Student: The target is a ubiquitin-like domain-containing protein from Digenea.

Target sequence: MKLRIKPLTKPEQSVEVSSNATTSDLFEAVHSAFGVDPAGQRLVFKGCPLLDKSRLVSQYGIRDGDKLTLVIKQVSVPDSFQERRPSFETLLRNHLAHTYSDREVEVIVSKFMHILFTRINAMSLNDIERLAEIWKHSDG

Starting minibinder: SERLRERFLRILAEFFEFLELQDDFVEILKEVRGESDSDARRVVRDLKRILKDSFKEELREFRREMRRELQ

Structure prediction before any mutation:
Amino acid sequence: MKLRIKPLTKPEQSVEVSSNATTSDLFEAVHSAFGVDPAGQRLVFKGCPLLDKSRLVSQYGIRDGDKLTLVIKQVSVPDSFQERRPSFETLLRNHLAHTYSDREVEVIVSKFMHILFTRINAMSLNDIERLAEIWKHSDG
Amino acid sequence: SERLRERFLRILAEFFEFLELQDDFVEILKEVRGESDSDARRVVRDLKRILKDSFKEELREFRREMRRELQ
Repeated sequence: MKLRIKPLTKPEQSVEVSSNATTSDLFEAVHSAFGVDPAGQRLVFKGCPLLDKSRLVSQYGIRDGDKLTLVIKQVSVPDSFQERRPSFETLLRNHLAHTYSDREVEVIVSKFMHILFTRINAMSLNDIERLAEIWKHSDG
Repeated sequence: SERLRERFLRILAEFFEFLELQDDFVEILKEVRGESDSDARRVVRDLKRILKDSFKEELREFRREMRRELQ
């Protein structure tokens, strides 16, 4: 199916994906068409951002010929919109880059962030609030 | 206020889970380059210090913002 992708500041461009494509597949097709890394993309359909990368495009109600709005973070670096303070992942990358090659850093960060994210997503809000109680005295 | 609290709680969770996963991180480093255990632990120790300093700064900012909301 063909989808009309409209960036805010650039001309609209059509991308083609399988009728059973995932959202991740769509992000890759947009990457090919606009040169924007998937991490720097936000796609919006009828006011609904496509946040679940594993979900089928059709499950959002998107059909052939439909229009999506593409929001591009400038410089195509997702970490740049966290400008005030580096993210946890950015701190990891920056420190490891002093010792490891770019390829090694990517492997290390990918493996560790996967484990970390899995554990954090398994935590309840109450679990996290208990951690906050442990650290309430640290500024003292 | 709730948005600020939620942001801080996520940062706290990231730091605490790093502390729980230090040995796992050491093993990842050893697997990737064949580092000695002591070299890998030194890398993790240095990273822990950097992350702790970042967390303390986040905590100071969180407390400052909370004081502003009370005024």

All structures and outcomes here are computed, not measured. What does Phe16→Ile/Glu20→Arg/Phe25→Met/Ile28→Thr do to the binder?

Tutor: Predicted affinity decreases. On the binder's first helix, positions 25 and 28 lose target Ile108, while Arg20 brings positive charge near target Arg119, probably repelling it. Throughout, residues numbered 85 and above are the target's; lower numbers are the binder's.

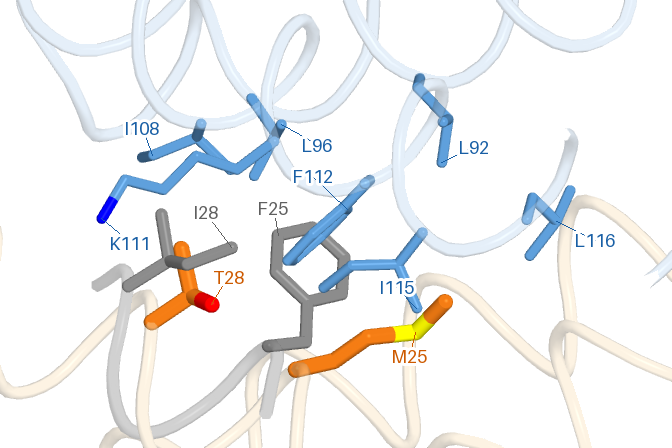
Ile28→Thr and Phe25→Met near Ile108 and Phe112, with old side chains gray, new ones orange and target residues blue. In every panel, a dashed line is a polar contact in that particular model; only those that persist from model to model count as bonds in the text.

Student: What about Phe18→Asp/Phe25→Ile/Lys56→Glu/Glu58→Pro?

Tutor: Predicted binding is much weaker, with no reliable pose. Phe18 lay against Phe88 and Phe112, an oily setting unsuited to aspartate. Proline removes Glu58's salt bridge to Arg85 and may distort the second helix.

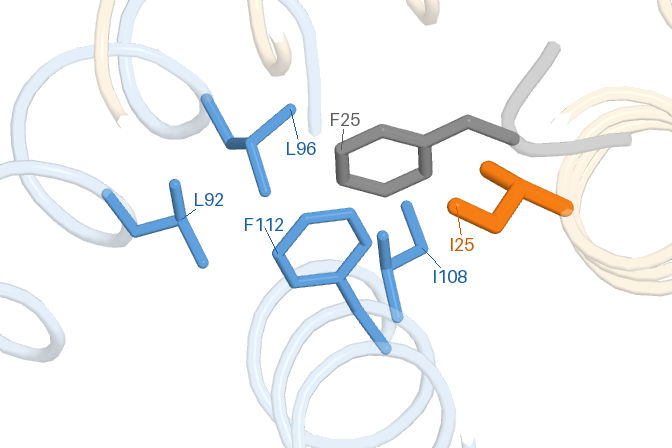
Phe25→Ile near target Leu92, Ile108 and Phe112.

Student: And Phe16→Gln/Leu21→Ser?

Tutor: The calculation strongly disfavors it and cannot place the binder confidently. Phe16 touched Leu131 and Ile134, while Leu21 nestled among Phe112, Ile115, Leu116 and Arg119. Polar replacements probably cover these largely hydrophobic patches poorly.

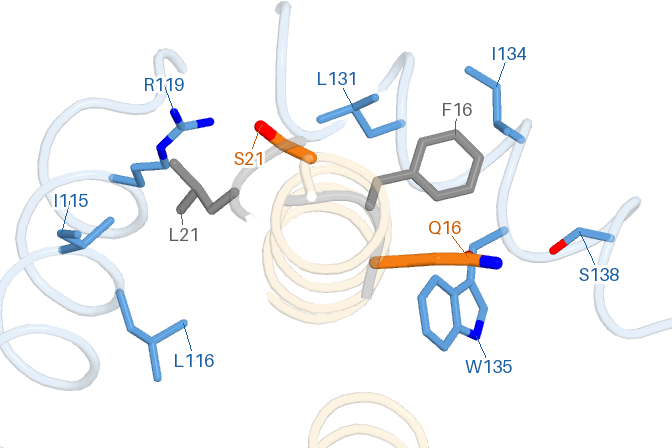
Leu21→Ser and Phe16→Gln near target Ile115, Leu116 and Leu131.

Student: How does Glu14→Arg/Glu35→Met/Glu58→Val fare?

Tutor: Predicted affinity decreases sharply, and the pose is uncertain. Glu14 touched Phe88 and Ile120, Glu35 hydrogen-bonded to Tyr100, and Glu58 paired with Arg85. Losing those polar links may contribute.

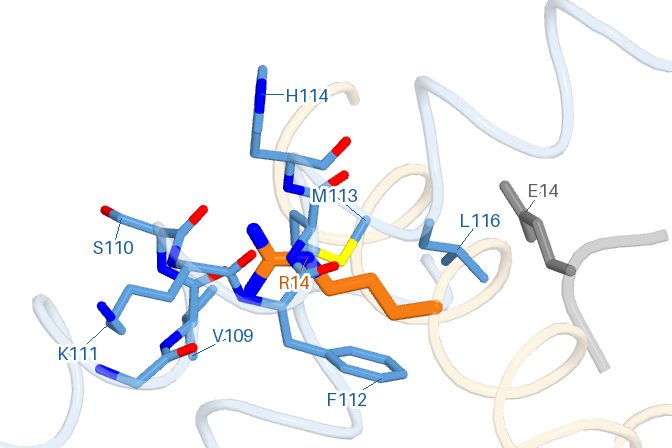
Glu14→Arg, overlaid on the incumbent's pose, with target Phe112 and Leu116.

Student: What happens with Leu21→Ala/Leu47→Ala?

Tutor: It is predicted to impair binding. Ala21 reaches only Arg119, and Ala47, on the second helix, loses His95 and merely grazes Leu92. The short side chains probably leave the interface underfilled.

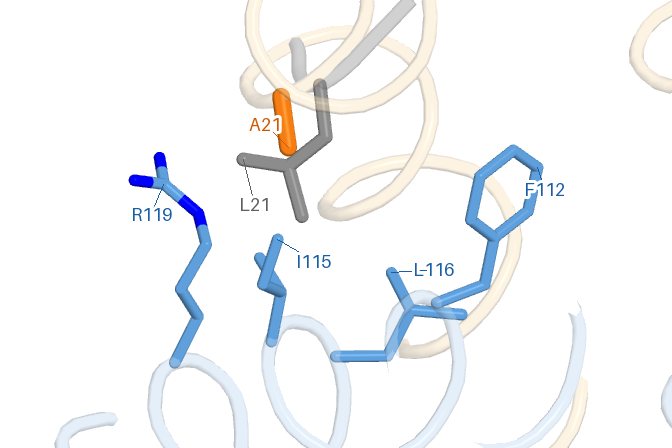
Leu21→Ala near target Phe112, Ile115, Leu116 and Arg119.

Student: And Glu17→Lys/Phe18→Gln?

Tutor: Predicted binding is far weaker, without a dependable pose. Glu17 formed a salt bridge with Arg119, which lysine would repel, and glutamine gives up Phe18's aromatic packing. Either could be responsible.

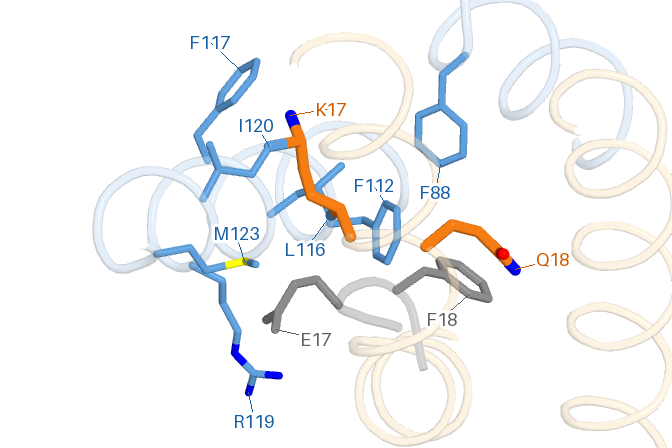
Glu17→Lys and Phe18→Gln near target Phe88, Phe112 and Arg119.

Student: What does Leu47→Thr/Phe55→Tyr do?

Tutor: Predicted affinity is essentially unchanged, so the starting design remains the incumbent. Thr47 loses Leu92 but hydrogen-bonds to His95, and the ring at 55 moves from Trp135 to Phe88. These exchanges may balance.

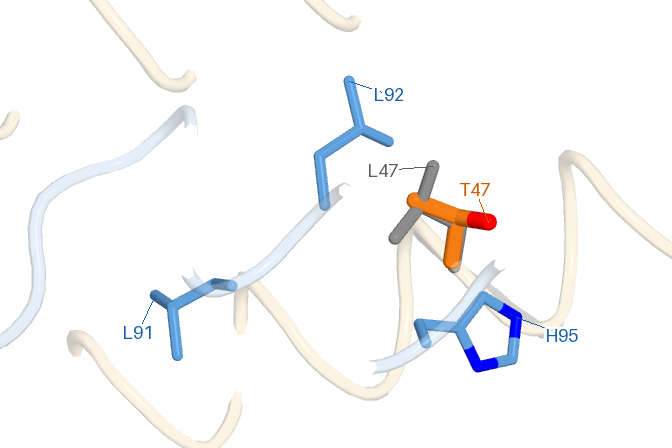
Leu47→Thr near target Leu92 and His95.

Student: How about Leu9→Tyr/Leu21→Asp/Val32→Leu/Arg63→His?

Tutor: The calculation heavily disfavors it, finding no convincing pose. Aspartate would put charge into Leu21's hydrophobic site, and Arg63's salt bridge to Asp139 is probably lost. Larger residues at 9 and 32 might also crowd Ile128 and Ile108.

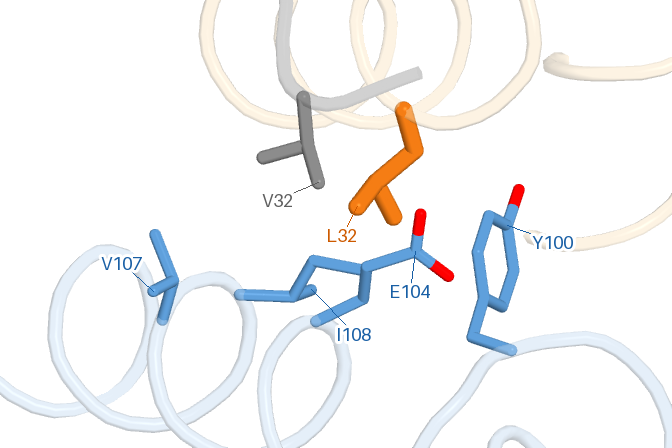
Val32→Leu, overlaid on the incumbent's pose, with target Glu104 and Ile108.

Student: And Glu17→Ala/Ser54→Trp?

Tutor: Predicted affinity increases, making this the incumbent. Ser54 hardly reached the target, whereas tryptophan lies against Phe88 and Leu91 and hydrogen-bonds to Pro86's backbone. Ala17 retains Leu116 and Ile120, while Glu20 takes over the salt bridge to Arg119. Burying the large ring plausibly helps, though neither mutation is tested alone.

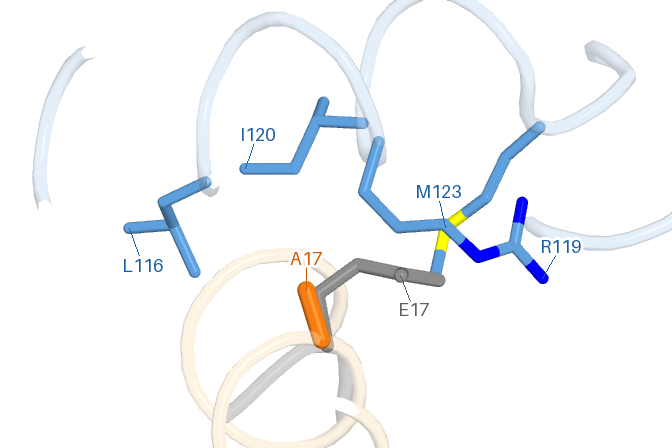
Glu17→Ala near target Leu116, Arg119 and Ile120.

Student: What follows from Phe16→Tyr/Phe18→Met/Glu20→Leu/Arg33→Met?

Tutor: Predicted binding is much weaker, and no trustworthy pose emerges. The design gives up Phe18's ring, Glu20's pairing with Arg119, and Arg33's links to Glu104 and the Thr99 backbone. Methionine and leucine cannot replace salt bridges.

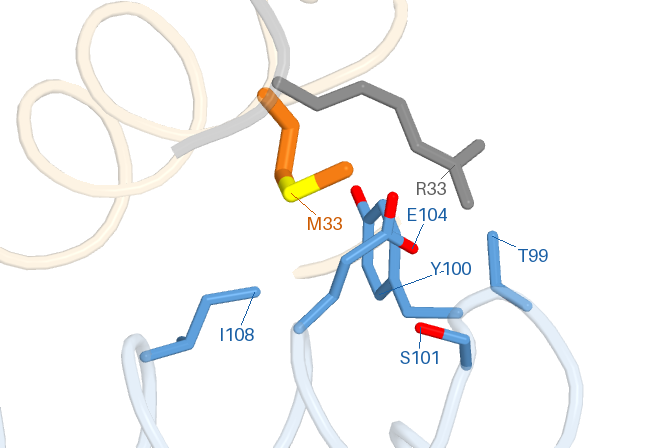
Arg33→Met near target Thr99, Tyr100 and Glu104.

Student: What about Leu12→Val/Leu47→Ala?

Tutor: The calculation favors it, and both mutations carry forward. Val12 keeps Leu131 and Ala132, exchanging Trp135 for Ile128. Ala47 loses Leu92 but touches His95 and forms a backbone hydrogen bond with it. Since Ala47 is tolerated here, the earlier double-alanine loss probably owes more to position 21.

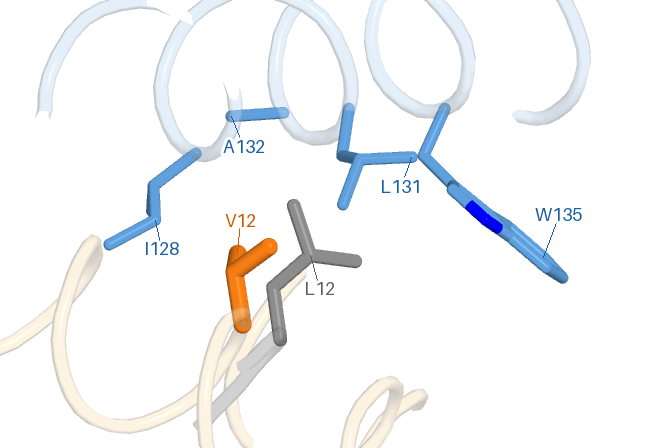
Leu12→Val near target Ile128, Leu131, Ala132 and Trp135.

Student: And Leu21→Ser/Leu51→Ala/Lys56→Arg?

Tutor: Predicted affinity decreases. Ser21 hydrogen-bonds to Arg119 but loses Ile115 and Leu116, and Glu20's salt bridge disappears. Ala51 loses Leu91, while position 56 still has no stable partner. The new hydrogen bond apparently cannot repay the lost packing.

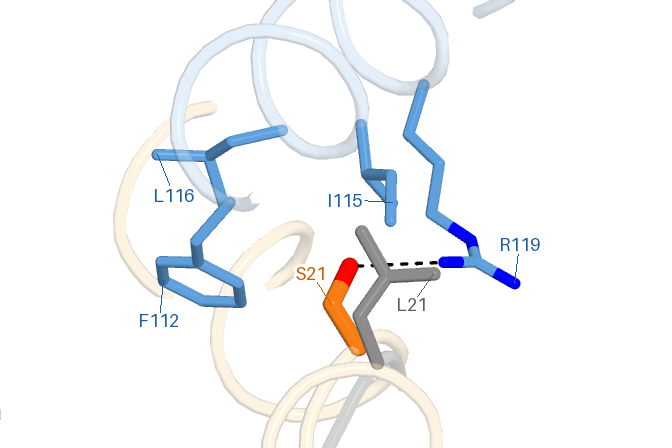
Leu21→Ser near target Phe112, Ile115, Leu116 and Arg119.

Student: How does Ala17→Trp/Leu21→Asp/Leu29→Met/Arg33→Ala compare?

Tutor: It is predicted to impair binding severely, and the pose shifts. Trp17 only brushes Leu116, perhaps too bulky for alanine's place. Asp21 pairs with Arg119 but abandons the hydrophobic patch. Met29 adds Phe112, while Ala33 loses Thr99 and Glu104.

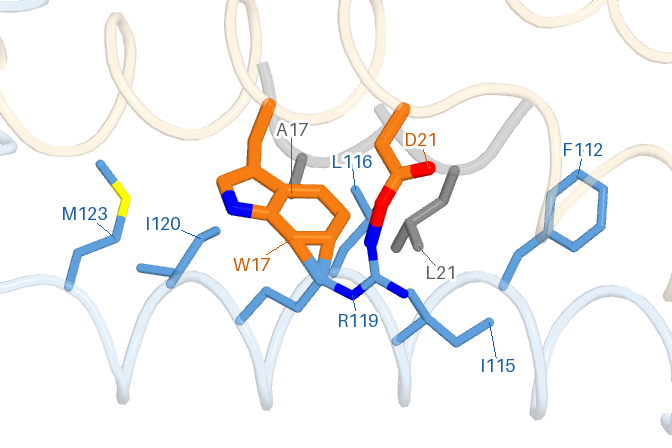
Ala17→Trp and Leu21→Asp near target Phe112, Leu116 and Arg119.

Student: What does Arg5→Asn/Arg33→Lys/Glu61→Gln do?

Tutor: Predicted binding is about the same, so the incumbent stays. Asn5 loses the salt bridge to Glu129, but Gln61 still touches Arg85. Lys33 keeps Tyr100 and the Glu104 pairing without bonding to Thr99, suggesting that charge matters more there than the hydrogen bond.

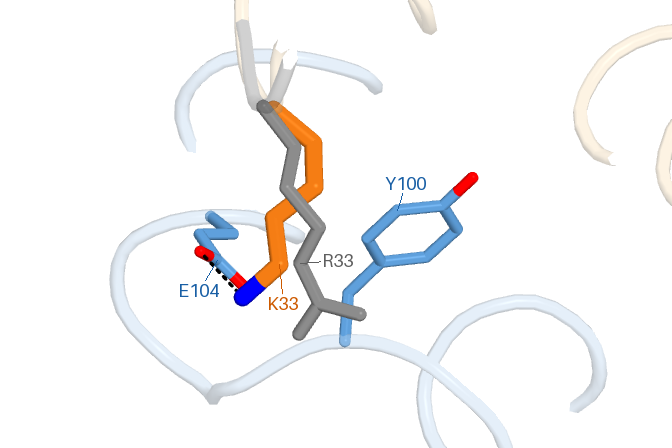
Arg33→Lys near target Tyr100 and Glu104, with the incumbent overlaid on the new pose.

Student: And Glu35→Ile/Asp46→His?

Tutor: This design is disfavored by the calculation. In the binder's loop, isoleucine cannot reproduce Glu35's hydrogen bond to Tyr100, and Arg33 also loses Thr99. Closer contact between His46 and His95 seems insufficient compensation.

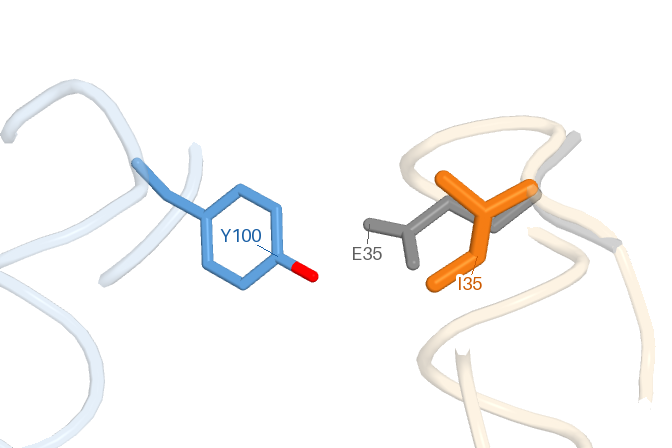
Glu35→Ile near target Tyr100, with the incumbent overlaid on the new pose.

Student: What about Arg5→Pro/Glu14→Asn/Ile28→Glu?

Tutor: Predicted affinity decreases steeply, leaving the pose unresolved. Proline removes the Glu129 pairing and may disturb the first helix, while asparagine shortens a side chain that touched Phe88 and Ile120. Glu28 would bring charge against hydrophobic Ile108 and Phe112.

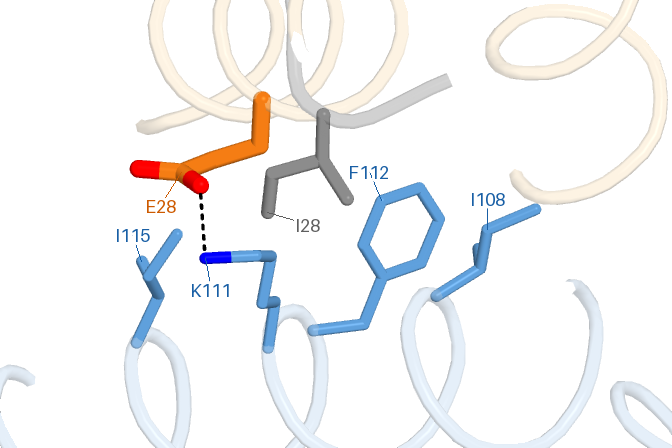
Ile28→Glu near target Ile108, Lys111 and Phe112.

Student: How does Val43→Ile/Leu51→Ala fare?

Tutor: Predicted binding is weaker. Ile43 keeps its backbone hydrogen bond to His95 and gains Tyr100, but Ala51 loses Leu91 and Ala47 loses its bond to His95. The second helix may sit less snugly.

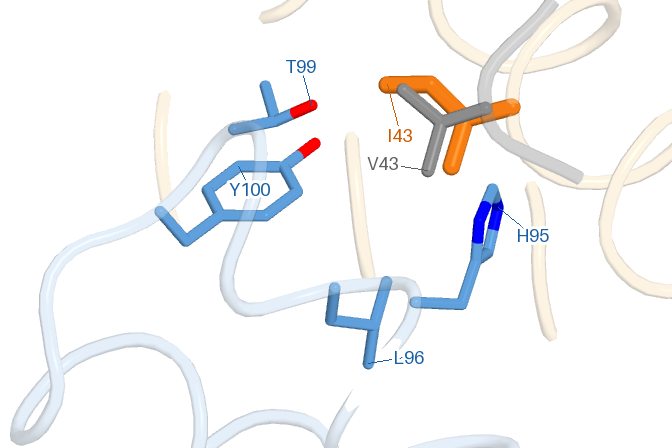
Val43→Ile near target His95 and Tyr100.

Student: And Leu4→Ala/Phe16→Lys/Phe25→Leu/Leu51→Ala?

Tutor: Predicted binding is stronger, and this becomes the incumbent. Position 4 has no lasting contact either way. Lys16 keeps Leu131 and trades Trp135 for Met123, while Val12 and Phe15 pick up Trp135 and Phe8 gains Lys136. Yet Leu25 retains only Phe112, and Ala51 only Phe88. Repacking around Trp135 may help, but the contacts do not fully explain the gain.

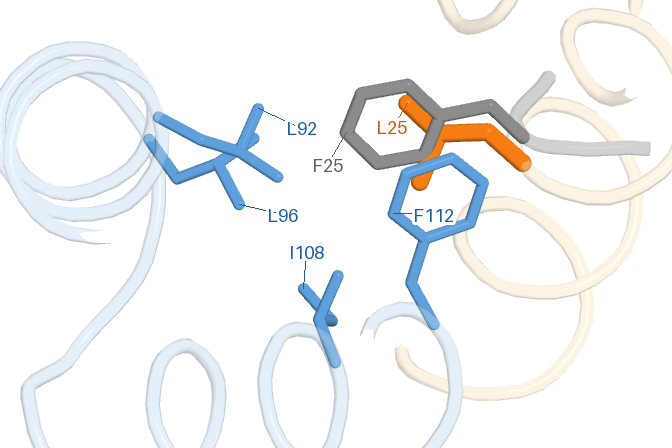
Phe25→Leu near target Leu92, Leu96, Ile108 and Phe112.

Student: What happens with Asp24→Glu/Lys56→Arg/Phe62→Tyr?

Tutor: It is predicted to improve binding, and the mutations are kept. Arg56 gains a hydrogen bond to Gly140's backbone, Glu24 just reaches Arg119, and Tyr62 loosens contact with Lys136. The new bond may contribute, though Arg56 lacked it in an earlier design.

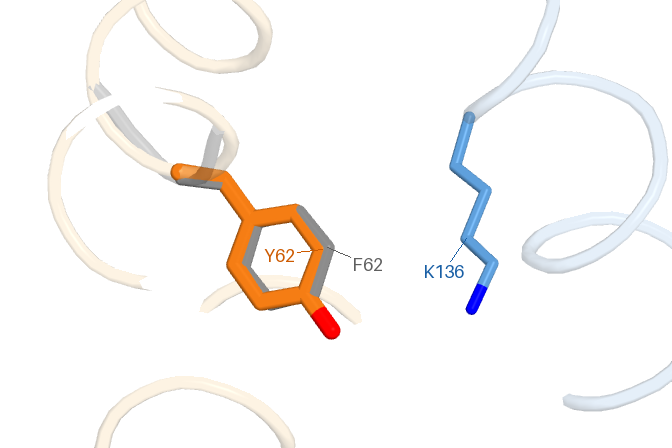
Phe62→Tyr near target Lys136.

Student: Which design is best overall?

Tutor: That latest incumbent, with far stronger predicted binding than the start. It carries Leu4→Ala/Leu12→Val/Phe16→Lys/Glu17→Ala/Asp24→Glu/Phe25→Leu/Leu47→Ala/Leu51→Ala/Ser54→Trp/Lys56→Arg/Phe62→Tyr.

Final sequence: SERARERFLRIVAEFKAFLELQDELVEILKEVRGESDSDARRVVRDAKRIAKDWFREELREYRREMRRELQ

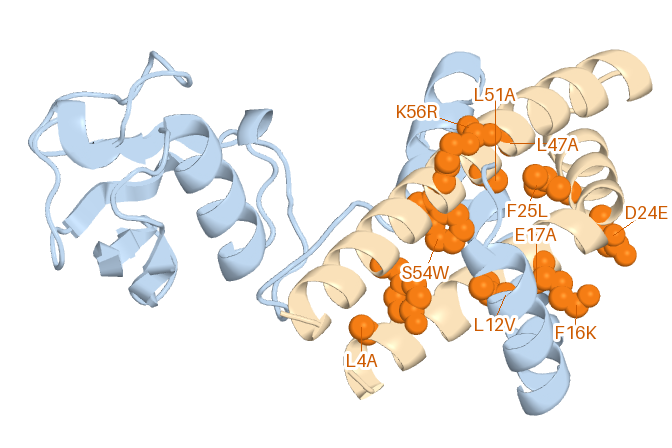
The final complex, with the target pale blue, the binder pale orange and side chains that differ from the start as orange spheres.

Student: What does this target want from a binder?

Tutor: The predictions favor a hydrophobic stripe on the first helix: aromatic Phe18 and aliphatic Leu21 and Ile28, all meeting target Phe112. They also favor compact Val12 and Ala17, with a large ring at 54 against target Phe88 and Leu91. Around that core, they favor an acid at 20 for target Arg119, a positive charge at 33 for target Glu104, and a hydrogen-bond partner at 35 for target Tyr100. Positions 16, 25, 47 and 51 accept change in some combinations.

Mutations always come in groups here, so individual preferences are inferences. Still, the predictions argue against removing the ring at 18, putting small or polar residues at 21 or 28, replacing the glutamates at 14, 35 or 58, placing positive charge at 17 or 20, and introducing proline into either helix.